The target is a STAS/SEC14 domain-containing protein from Bacillaceae.

Target sequence: MYTVKIIDKEEKIGMLKWEGMVKATEIDNATADLKELHKEFGDQKYYLMVDVKDLKVFSPDAKEKIVEQQKWIKSSLHVSAVVMDKKLIERQLKELGSRSSTDEIEIFFPAYEEALAYLEELASKKSS

Starting nanobody, numbered sequentially along the chain: QVQLVESGGGLAQAGGSLRLSCAASGRSLRYYTMAWFRQPPGKEREFVAAGLSVGSTTYYADSVKGRFTISRDNAKNTVYLQMNSLKPEDTAVYYCAAGNTYDTSDPENVDYWGQGTQVTVSS

All structures and effects described here are computed, and none has been confirmed by experiment.

The first mutant changes asparagine 109 to aspartate in the nanobody's CDR3, and the expectation is that it strengthens binding. Asn109 only grazes a target helix bearing Lys87, Glu90 and Lys94. Asp109 forms salt bridges with Lys87 and Arg91 on that helix, which probably outweigh its proximity to the like-charged Glu90 and the loss of the salt bridge from binder Asp111 to Lys94. This mutant becomes the reference, the design on which further substitutions are made and judged.

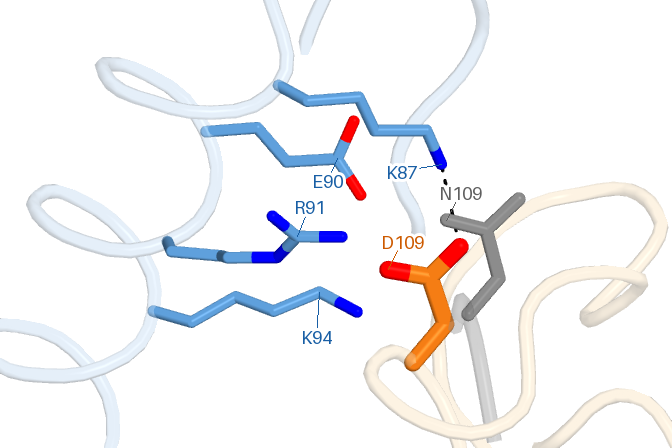
Asparagine 109 to aspartate beside target Lys87, Glu90, Arg91 and Lys94, with the old side chain gray, the new one orange and target residues blue. Only one of the repeated predictions is pictured each time, with dashes for its possible hydrogen bonds; the discussion ignores those that don't recur across predictions.

For threonine 101 to serine, also in CDR3, the predicted result is much poorer binding. Either side chain hydrogen bonds to the target's Glu90 and Lys94, so these bonds do not explain the drop. Threonine's methyl group may help hold the loop in shape. Elsewhere, binder Leu52 loses contact with target Phe109, while binder Asp111 regains its salt bridge. Threonine stays.

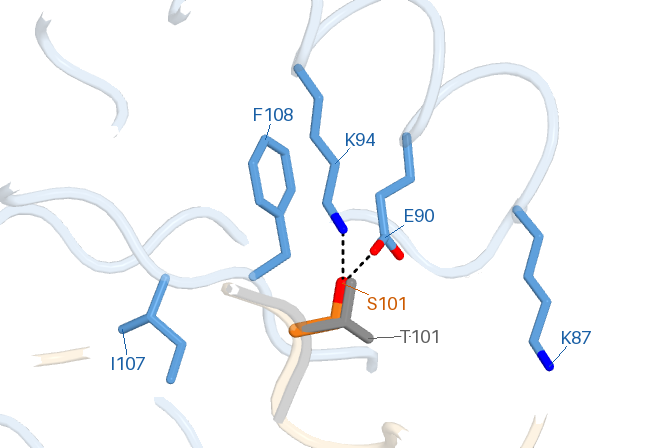
Threonine 101 to serine, with target Glu90, Lys94 and Phe108.

With serine 53 to arginine in CDR2 and glutamate 108 to aspartate in CDR3, computed binding is sharply down. In the starting complex, Ser53 hydrogen bonds to target Tyr118, and binder Glu108 makes a salt bridge with target Arg91. The mutant cannot be placed reliably on the target, so its contacts are unknown. Crowding by arginine or the shorter reach of aspartate could be responsible, and neither is kept.

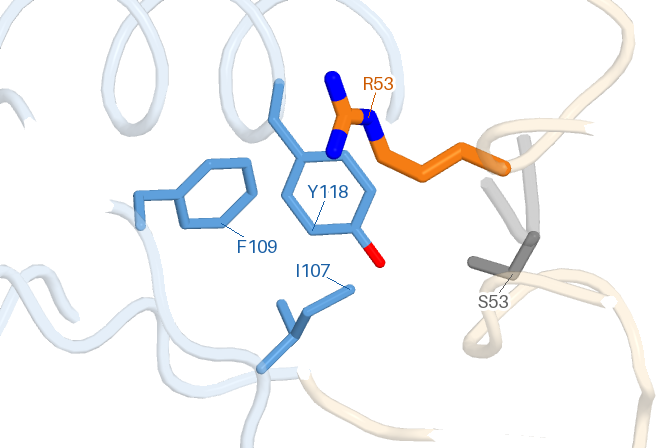
Serine 53 to arginine, with target Ile107, Phe109 and Tyr118.

The model suggests that glycine 55 to serine, in CDR2, lowers affinity. Gly55 lies at the fringe of the target's Glu121 and Lys125, and serine adds a hydrogen bond to Glu121. Binder Asp111 again pairs with target Lys94, but binder Leu52 slips off target Phe109. The new bond may not repay the rearrangement in this setting, and the reference stands.

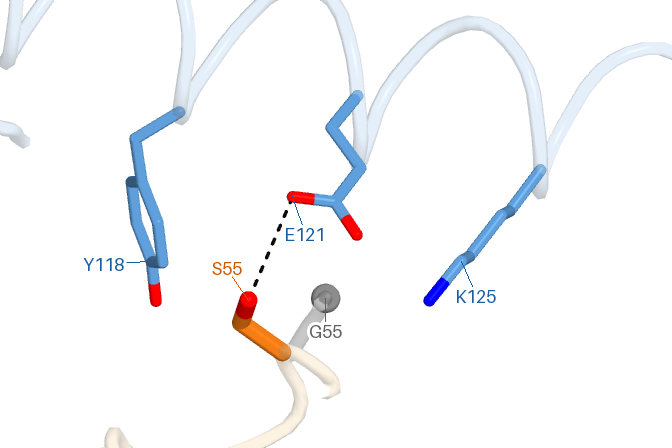
Glycine 55 to serine, with target Tyr118, Glu121 and Lys125.

Against the reference, a mutant combining tyrosine 32 to tryptophan in CDR1, glycine 55 to serine and threonine 101 to serine is predicted to lose on binding. Tyr32 hydrogen bonds to the target's Asp103, whereas tryptophan bonds to that residue's backbone and rests against it. The serines make the same bonds as when tried singly. Since each was unfavorable alone, tryptophan's own effect cannot be read here, and the set is dropped.

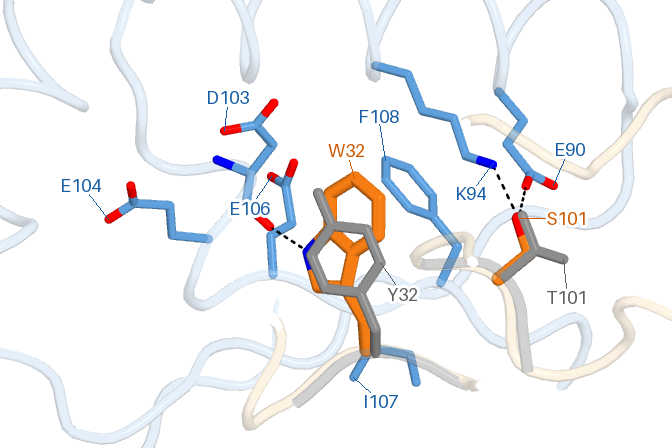
Threonine 101 to serine and tyrosine 32 to tryptophan, with target Glu90, Lys94 and Asp103.

Valine 54 to leucine in CDR2, together with threonine 101 to serine and tyrosine 102 to alanine in CDR3, is expected to weaken binding. Leu54 keeps valine's contact with target Leu122 but not with Tyr118. Ala102 retains the backbone bond to target Phe108 and contact with Phe109, giving up Pro110. Ser101 keeps threonine's bonds, but binder Asn100 loses its bond to the backbone of target Glu106. Ser101 is a plausible culprit, though it is not isolated here. The reference is unchanged.

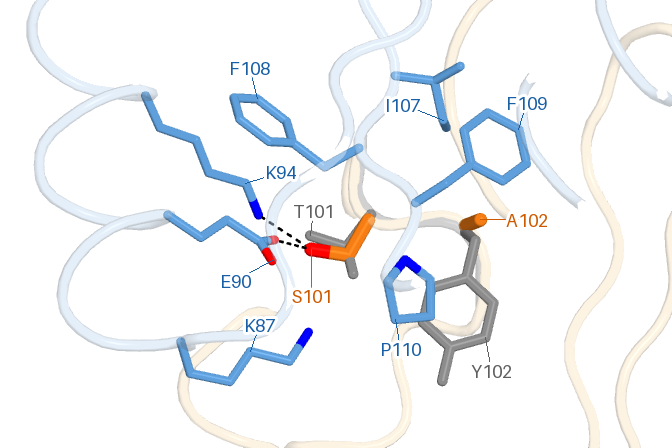
Threonine 101 to serine and tyrosine 102 to alanine, with target Glu90, Lys94, Phe108, Phe109 and Pro110.

For tyrosine 102 to alanine alone, the prediction is improved binding. The main chain still hydrogen bonds to that of target Phe108, and the methyl group sits against Ile107 and Phe109, where the ring met Phe109 and Pro110. A small side chain perhaps lets CDR3 settle more closely along this target strand. The preceding loss thus appears to come from the accompanying substitutions. Ala102 enters the reference.

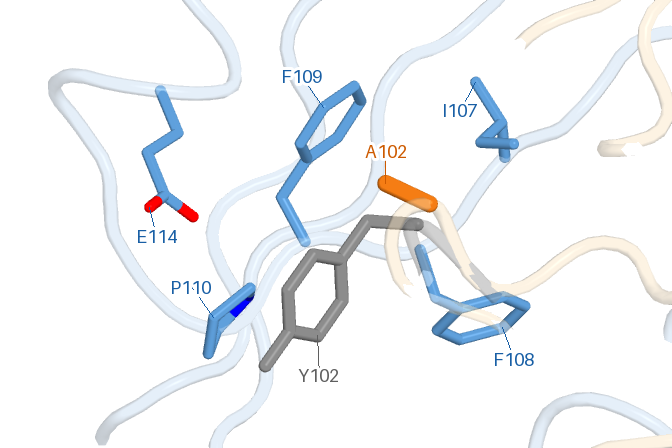
Tyrosine 102 to alanine, with target Ile107, Phe108, Phe109 and Pro110.

With tyrosine 31 to isoleucine in CDR1, valine 54 to leucine and threonine 101 to methionine, modelled binding is down. Ile31 touches more of the target, including Glu104 through Ile107, but lacks tyrosine's hydrogen bond to the His78 backbone. Leu54 only brushes target Leu122, against which valine nestles. Met101 trades the bonds to target Glu90 and Lys94 for packing against Met84, Glu90 and Phe108. Added packing seemingly fails to replace the polar interactions, although the blame cannot be divided. None is retained.

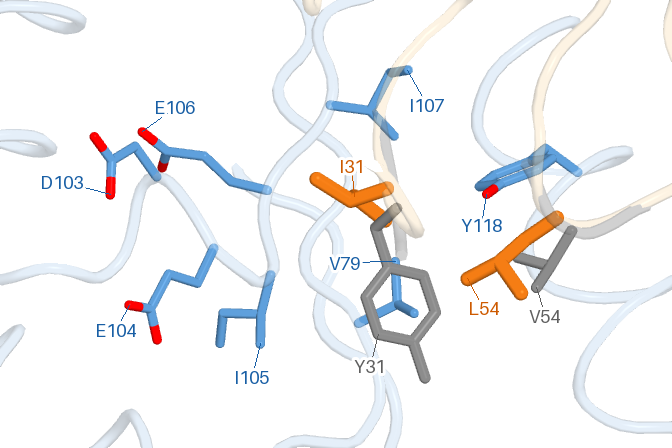
Tyrosine 31 to isoleucine and valine 54 to leucine, with target Val79, Glu104, Ile105, Ile107 and Tyr118.

The model gives higher affinity to a mutant carrying arginine 27 to lysine in CDR1, tyrosine 32 to tryptophan and serine 53 to glycine. Lys27 keeps arginine's salt bridge to target Asp103 but loses the one to Glu104, which binder Ser28 now touches. Trp32 lies against target Asp103 and bonds to its backbone. Position 53 makes no lasting contact before or after. The broad indole or a more pliable CDR2 could account for the gain, and all three substitutions pass into the reference.

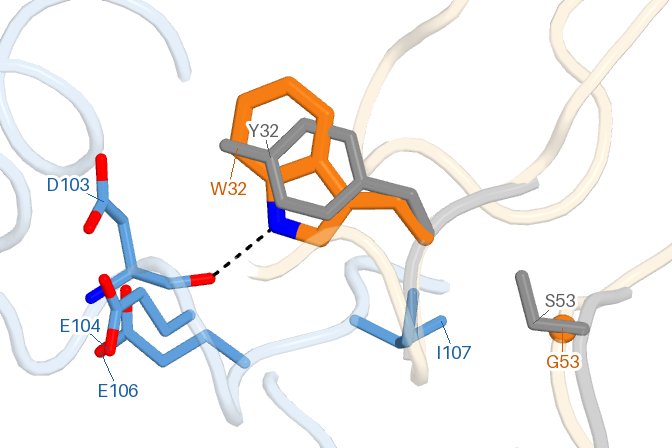
Tyrosine 32 to tryptophan and serine 53 to glycine, with target Asp103, Glu104, Glu106 and Ile107.

Compared with this reference, returning aspartate 109 to asparagine is predicted to bind less well. The salt bridge with target Lys87 becomes a neutral hydrogen bond. Although the like-charge contact with Glu90 disappears, attraction to the lysine seems to matter more, in agreement with the first mutant. Aspartate stays.

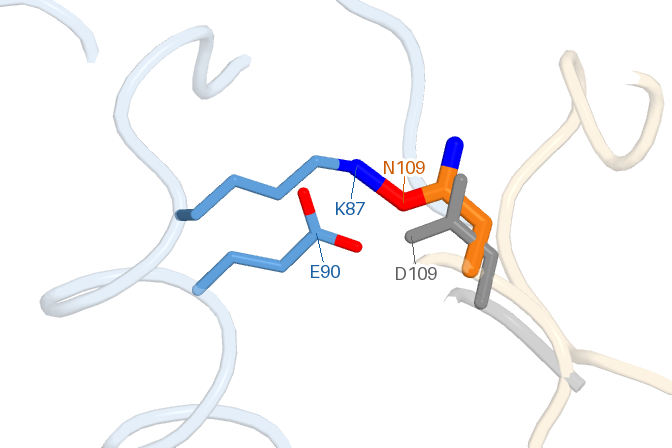
Aspartate 109 to asparagine, with target Lys87 and Glu90.

Changing the binder's aspartate 103 to tyrosine, in CDR3, is expected to weaken binding. The aspartate has no persistent partner on the target, while tyrosine reaches Pro110 and Glu114 and hydrogen bonds to the latter. However, binder Tyr31 loses its bond to the target's His78 backbone. The ring may win its contacts by shifting the rest of the interface, and it is not kept.

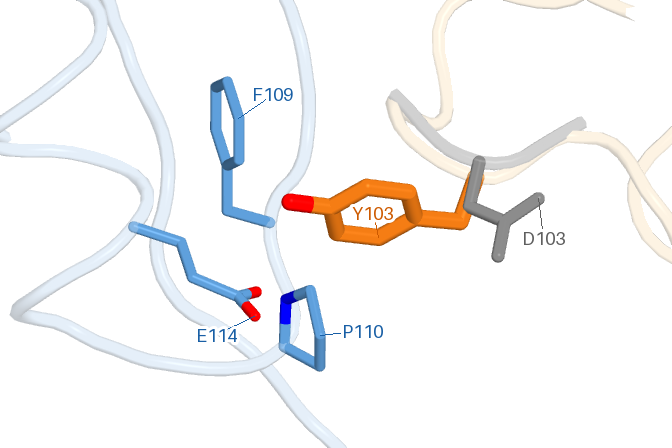
Binder aspartate 103 to tyrosine, with target Phe109, Pro110 and Glu114.

For leucine 52 to valine and glycine 55 to lysine in CDR2, combined with aspartate 109 to arginine, the forecast is poorer binding. The shorter Val52 largely withdraws from target Tyr118. Lys55 lies along that ring and forms a salt bridge with Glu121, and Arg109 pairs with target Glu90 in place of Lys87. Meanwhile, binder Tyr31 and Ser56 lose hydrogen bonds to target His78 and Glu121, respectively. New charge pairs apparently cannot compensate for the disturbed fit, and the reference holds.

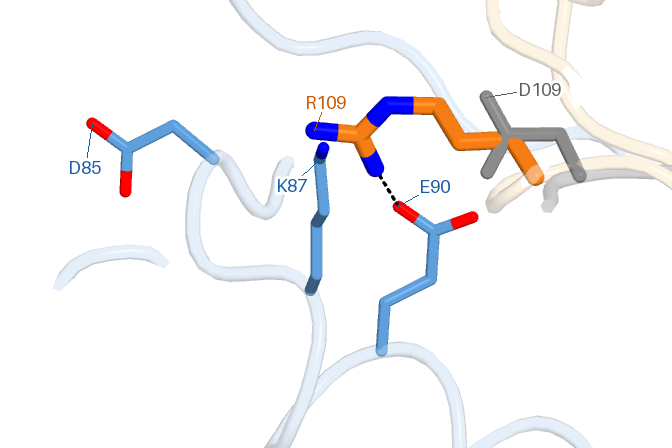
Aspartate 109 to arginine, with target Asp85, Lys87 and Glu90.

With tyrosine 31 to arginine, predicted binding falls steeply. Arginine reproduces the bond to the target's His78 backbone and the contacts with Val79 and Ile105, so the local contacts say little about the loss. A charge is probably costly in this largely nonpolar patch, and binder Asn100 also loses its bond to the target's Glu106 backbone. Tyrosine remains.

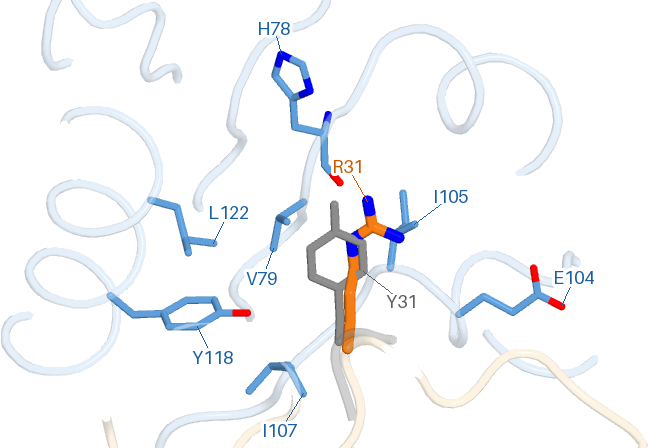
Tyrosine 31 to arginine, with target His78, Val79, Ile105 and Ile107.

The model suggests that lysine 27 to arginine, paired with binder aspartate 103 to tyrosine, leaves affinity lower than before. Arg27 recovers the salt bridge to target Glu104, while binder Ser28 loses touch with that residue. Tyr103 again meets target Pro110 and Glu114. Because the tyrosine was unfavorable alone, this result need not count against arginine. Neither is adopted.

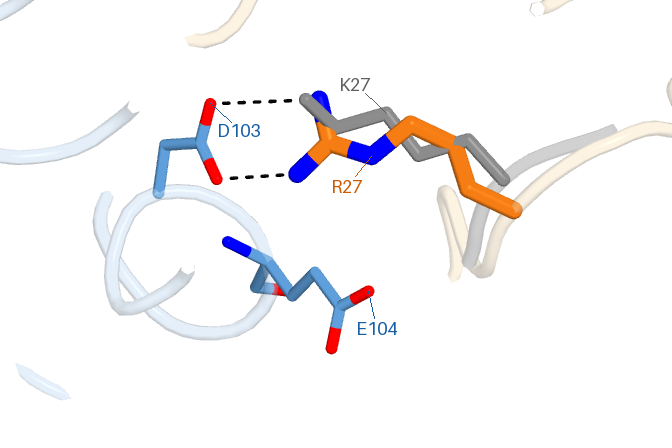
Lysine 27 to arginine, with target Asp103 and Glu104.

Against the reference, serine 28 to aspartate in CDR1 with asparagine 100 to lysine in CDR3 is a predicted loss in binding. Asp28 puts a negative charge beside target Glu104, where serine simply made contact. Lys100 keeps the main-chain bond to target Phe108 but gives up asparagine's packing on that residue and its bond to the Glu106 backbone, lying against Lys94 and Asp103 instead. Either substitution could be harmful, and both are discarded.

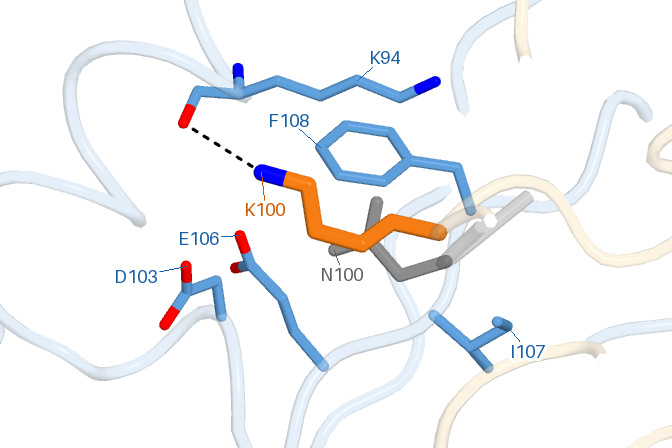
Asparagine 100 to lysine, with target Lys94, Asp103, Glu106 and Phe108.

Tryptophan 32 to tyrosine with leucine 52 to isoleucine is expected to weaken binding. Tyr32 still touches and hydrogen bonds to target Asp103, though no longer through that residue's backbone, and Ile52 meets target Tyr118 as leucine does. Binder Ser28 and Tyr31 lose their respective contacts with target Glu104 and His78, hinting that CDR1 sits less well. The reference keeps tryptophan and leucine.

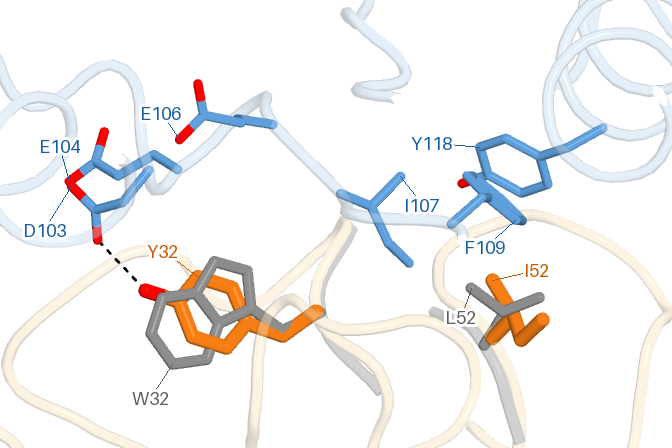
Tryptophan 32 to tyrosine and leucine 52 to isoleucine, with target Asp103, Ile107 and Tyr118.

For lysine 27 to arginine with glycine 55 to serine, the computed outcome is improved binding. Arg27 bridges target Asp103 and Glu104. Ser55 hydrogen bonds to target Glu121 and, unlike in its earlier appearances, also rests on Tyr118. Binder Tyr31 gains contact with target Ile107 and Leu122, while Ser28 leaves Glu104. Serine was unfavorable on an earlier reference, so its effect may depend on neighbors such as Gly53, or arginine may supply the gain. The pair is carried forward.

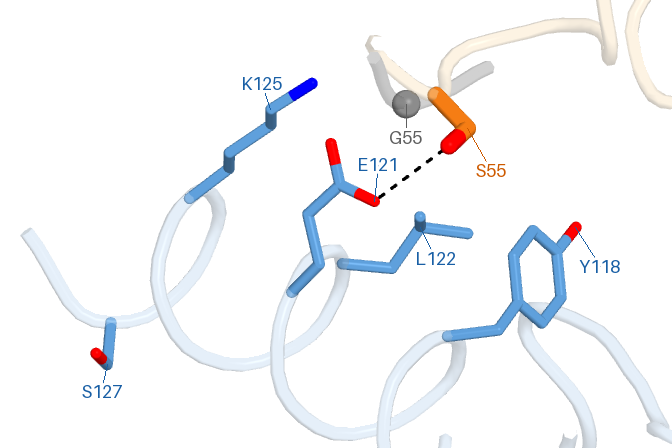
Glycine 55 to serine, with target Tyr118, Glu121, Leu122 and Lys125.

With serine 28 to threonine, tryptophan 32 to tyrosine and valine 54 to glycine, modelled binding is down. Position 28 remains marginal to target Glu104. Tyr32 hydrogen bonds to target Asp103 without tryptophan's packing, and Gly54 keeps a backbone bond to target Lys125 but loses valine's contact with Leu122. Binder Tyr31 also loses its bond to target His78. Reduced packing is a likely cause, and the reference is retained.

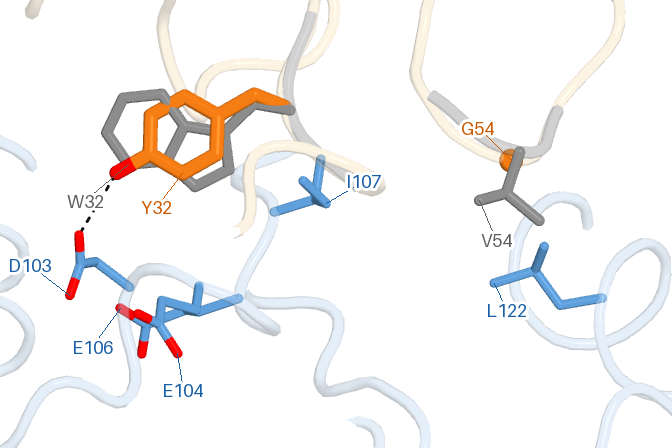
Tryptophan 32 to tyrosine and valine 54 to glycine, with target Asp103, Glu104 and Leu122.

The best design is therefore the mutant that paired Arg27 with Ser55. It differs from the start by Trp32, Gly53, Ser55, Ala102 and Asp109, has a confidently modelled interface, and is predicted to bind much more strongly.

Final sequence: QVQLVESGGGLAQAGGSLRLSCAASGRSLRYWTMAWFRQPPGKEREFVAAGLGVSSTTYYADSVKGRFTISRDNAKNTVYLQMNSLKPEDTAVYYCAAGNTADTSDPEDVDYWGQGTQVTVSS

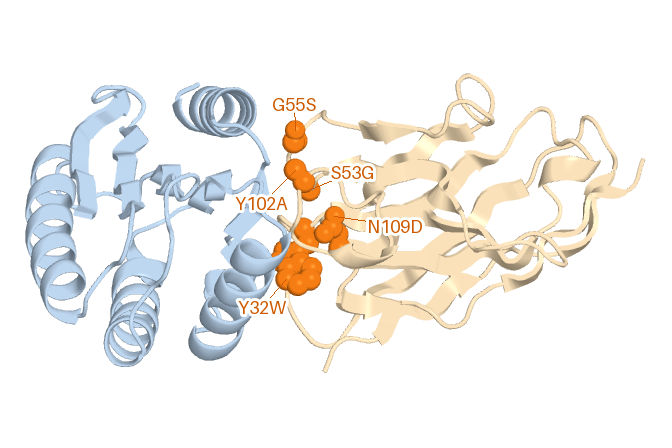
The final complex, with the target pale blue, the binder pale orange and side chains that differ from the start shown as orange spheres.

The predictions favor a CDR3 that lies along the target's strand from Glu106 to Phe109, held by backbone hydrogen bonds from binder Asn100 and a small Ala102. They favor threonine at 101, bonding to target Glu90 and Lys94, and a negative charge at 109 facing target Lys87.

In CDR1, the preferred arrangement has Tyr31 on the nonpolar patch around target Val79 and Ile105, Trp32 against target Asp103, and a positive residue at 27 near Asp103 and Glu104. In CDR2, it has Leu52 and Val54 against the surface formed by target Phe109, Tyr118 and Leu122, glycine at 53, and Ser55 and Ser56 bonding to target Glu121. Support for positions 27, 32 and 52 to 54 comes only from combined substitutions, and serine at 55 is favored only in its final setting.

The predictions argue most strongly against arginine at binder position 31, serine at 101, and the pairing of Arg53 with Asp108. They also disfavor asparagine at 109 and tyrosine at 102 or 103. On this target, an added contact is a poor guide to predicted affinity when it displaces an existing one.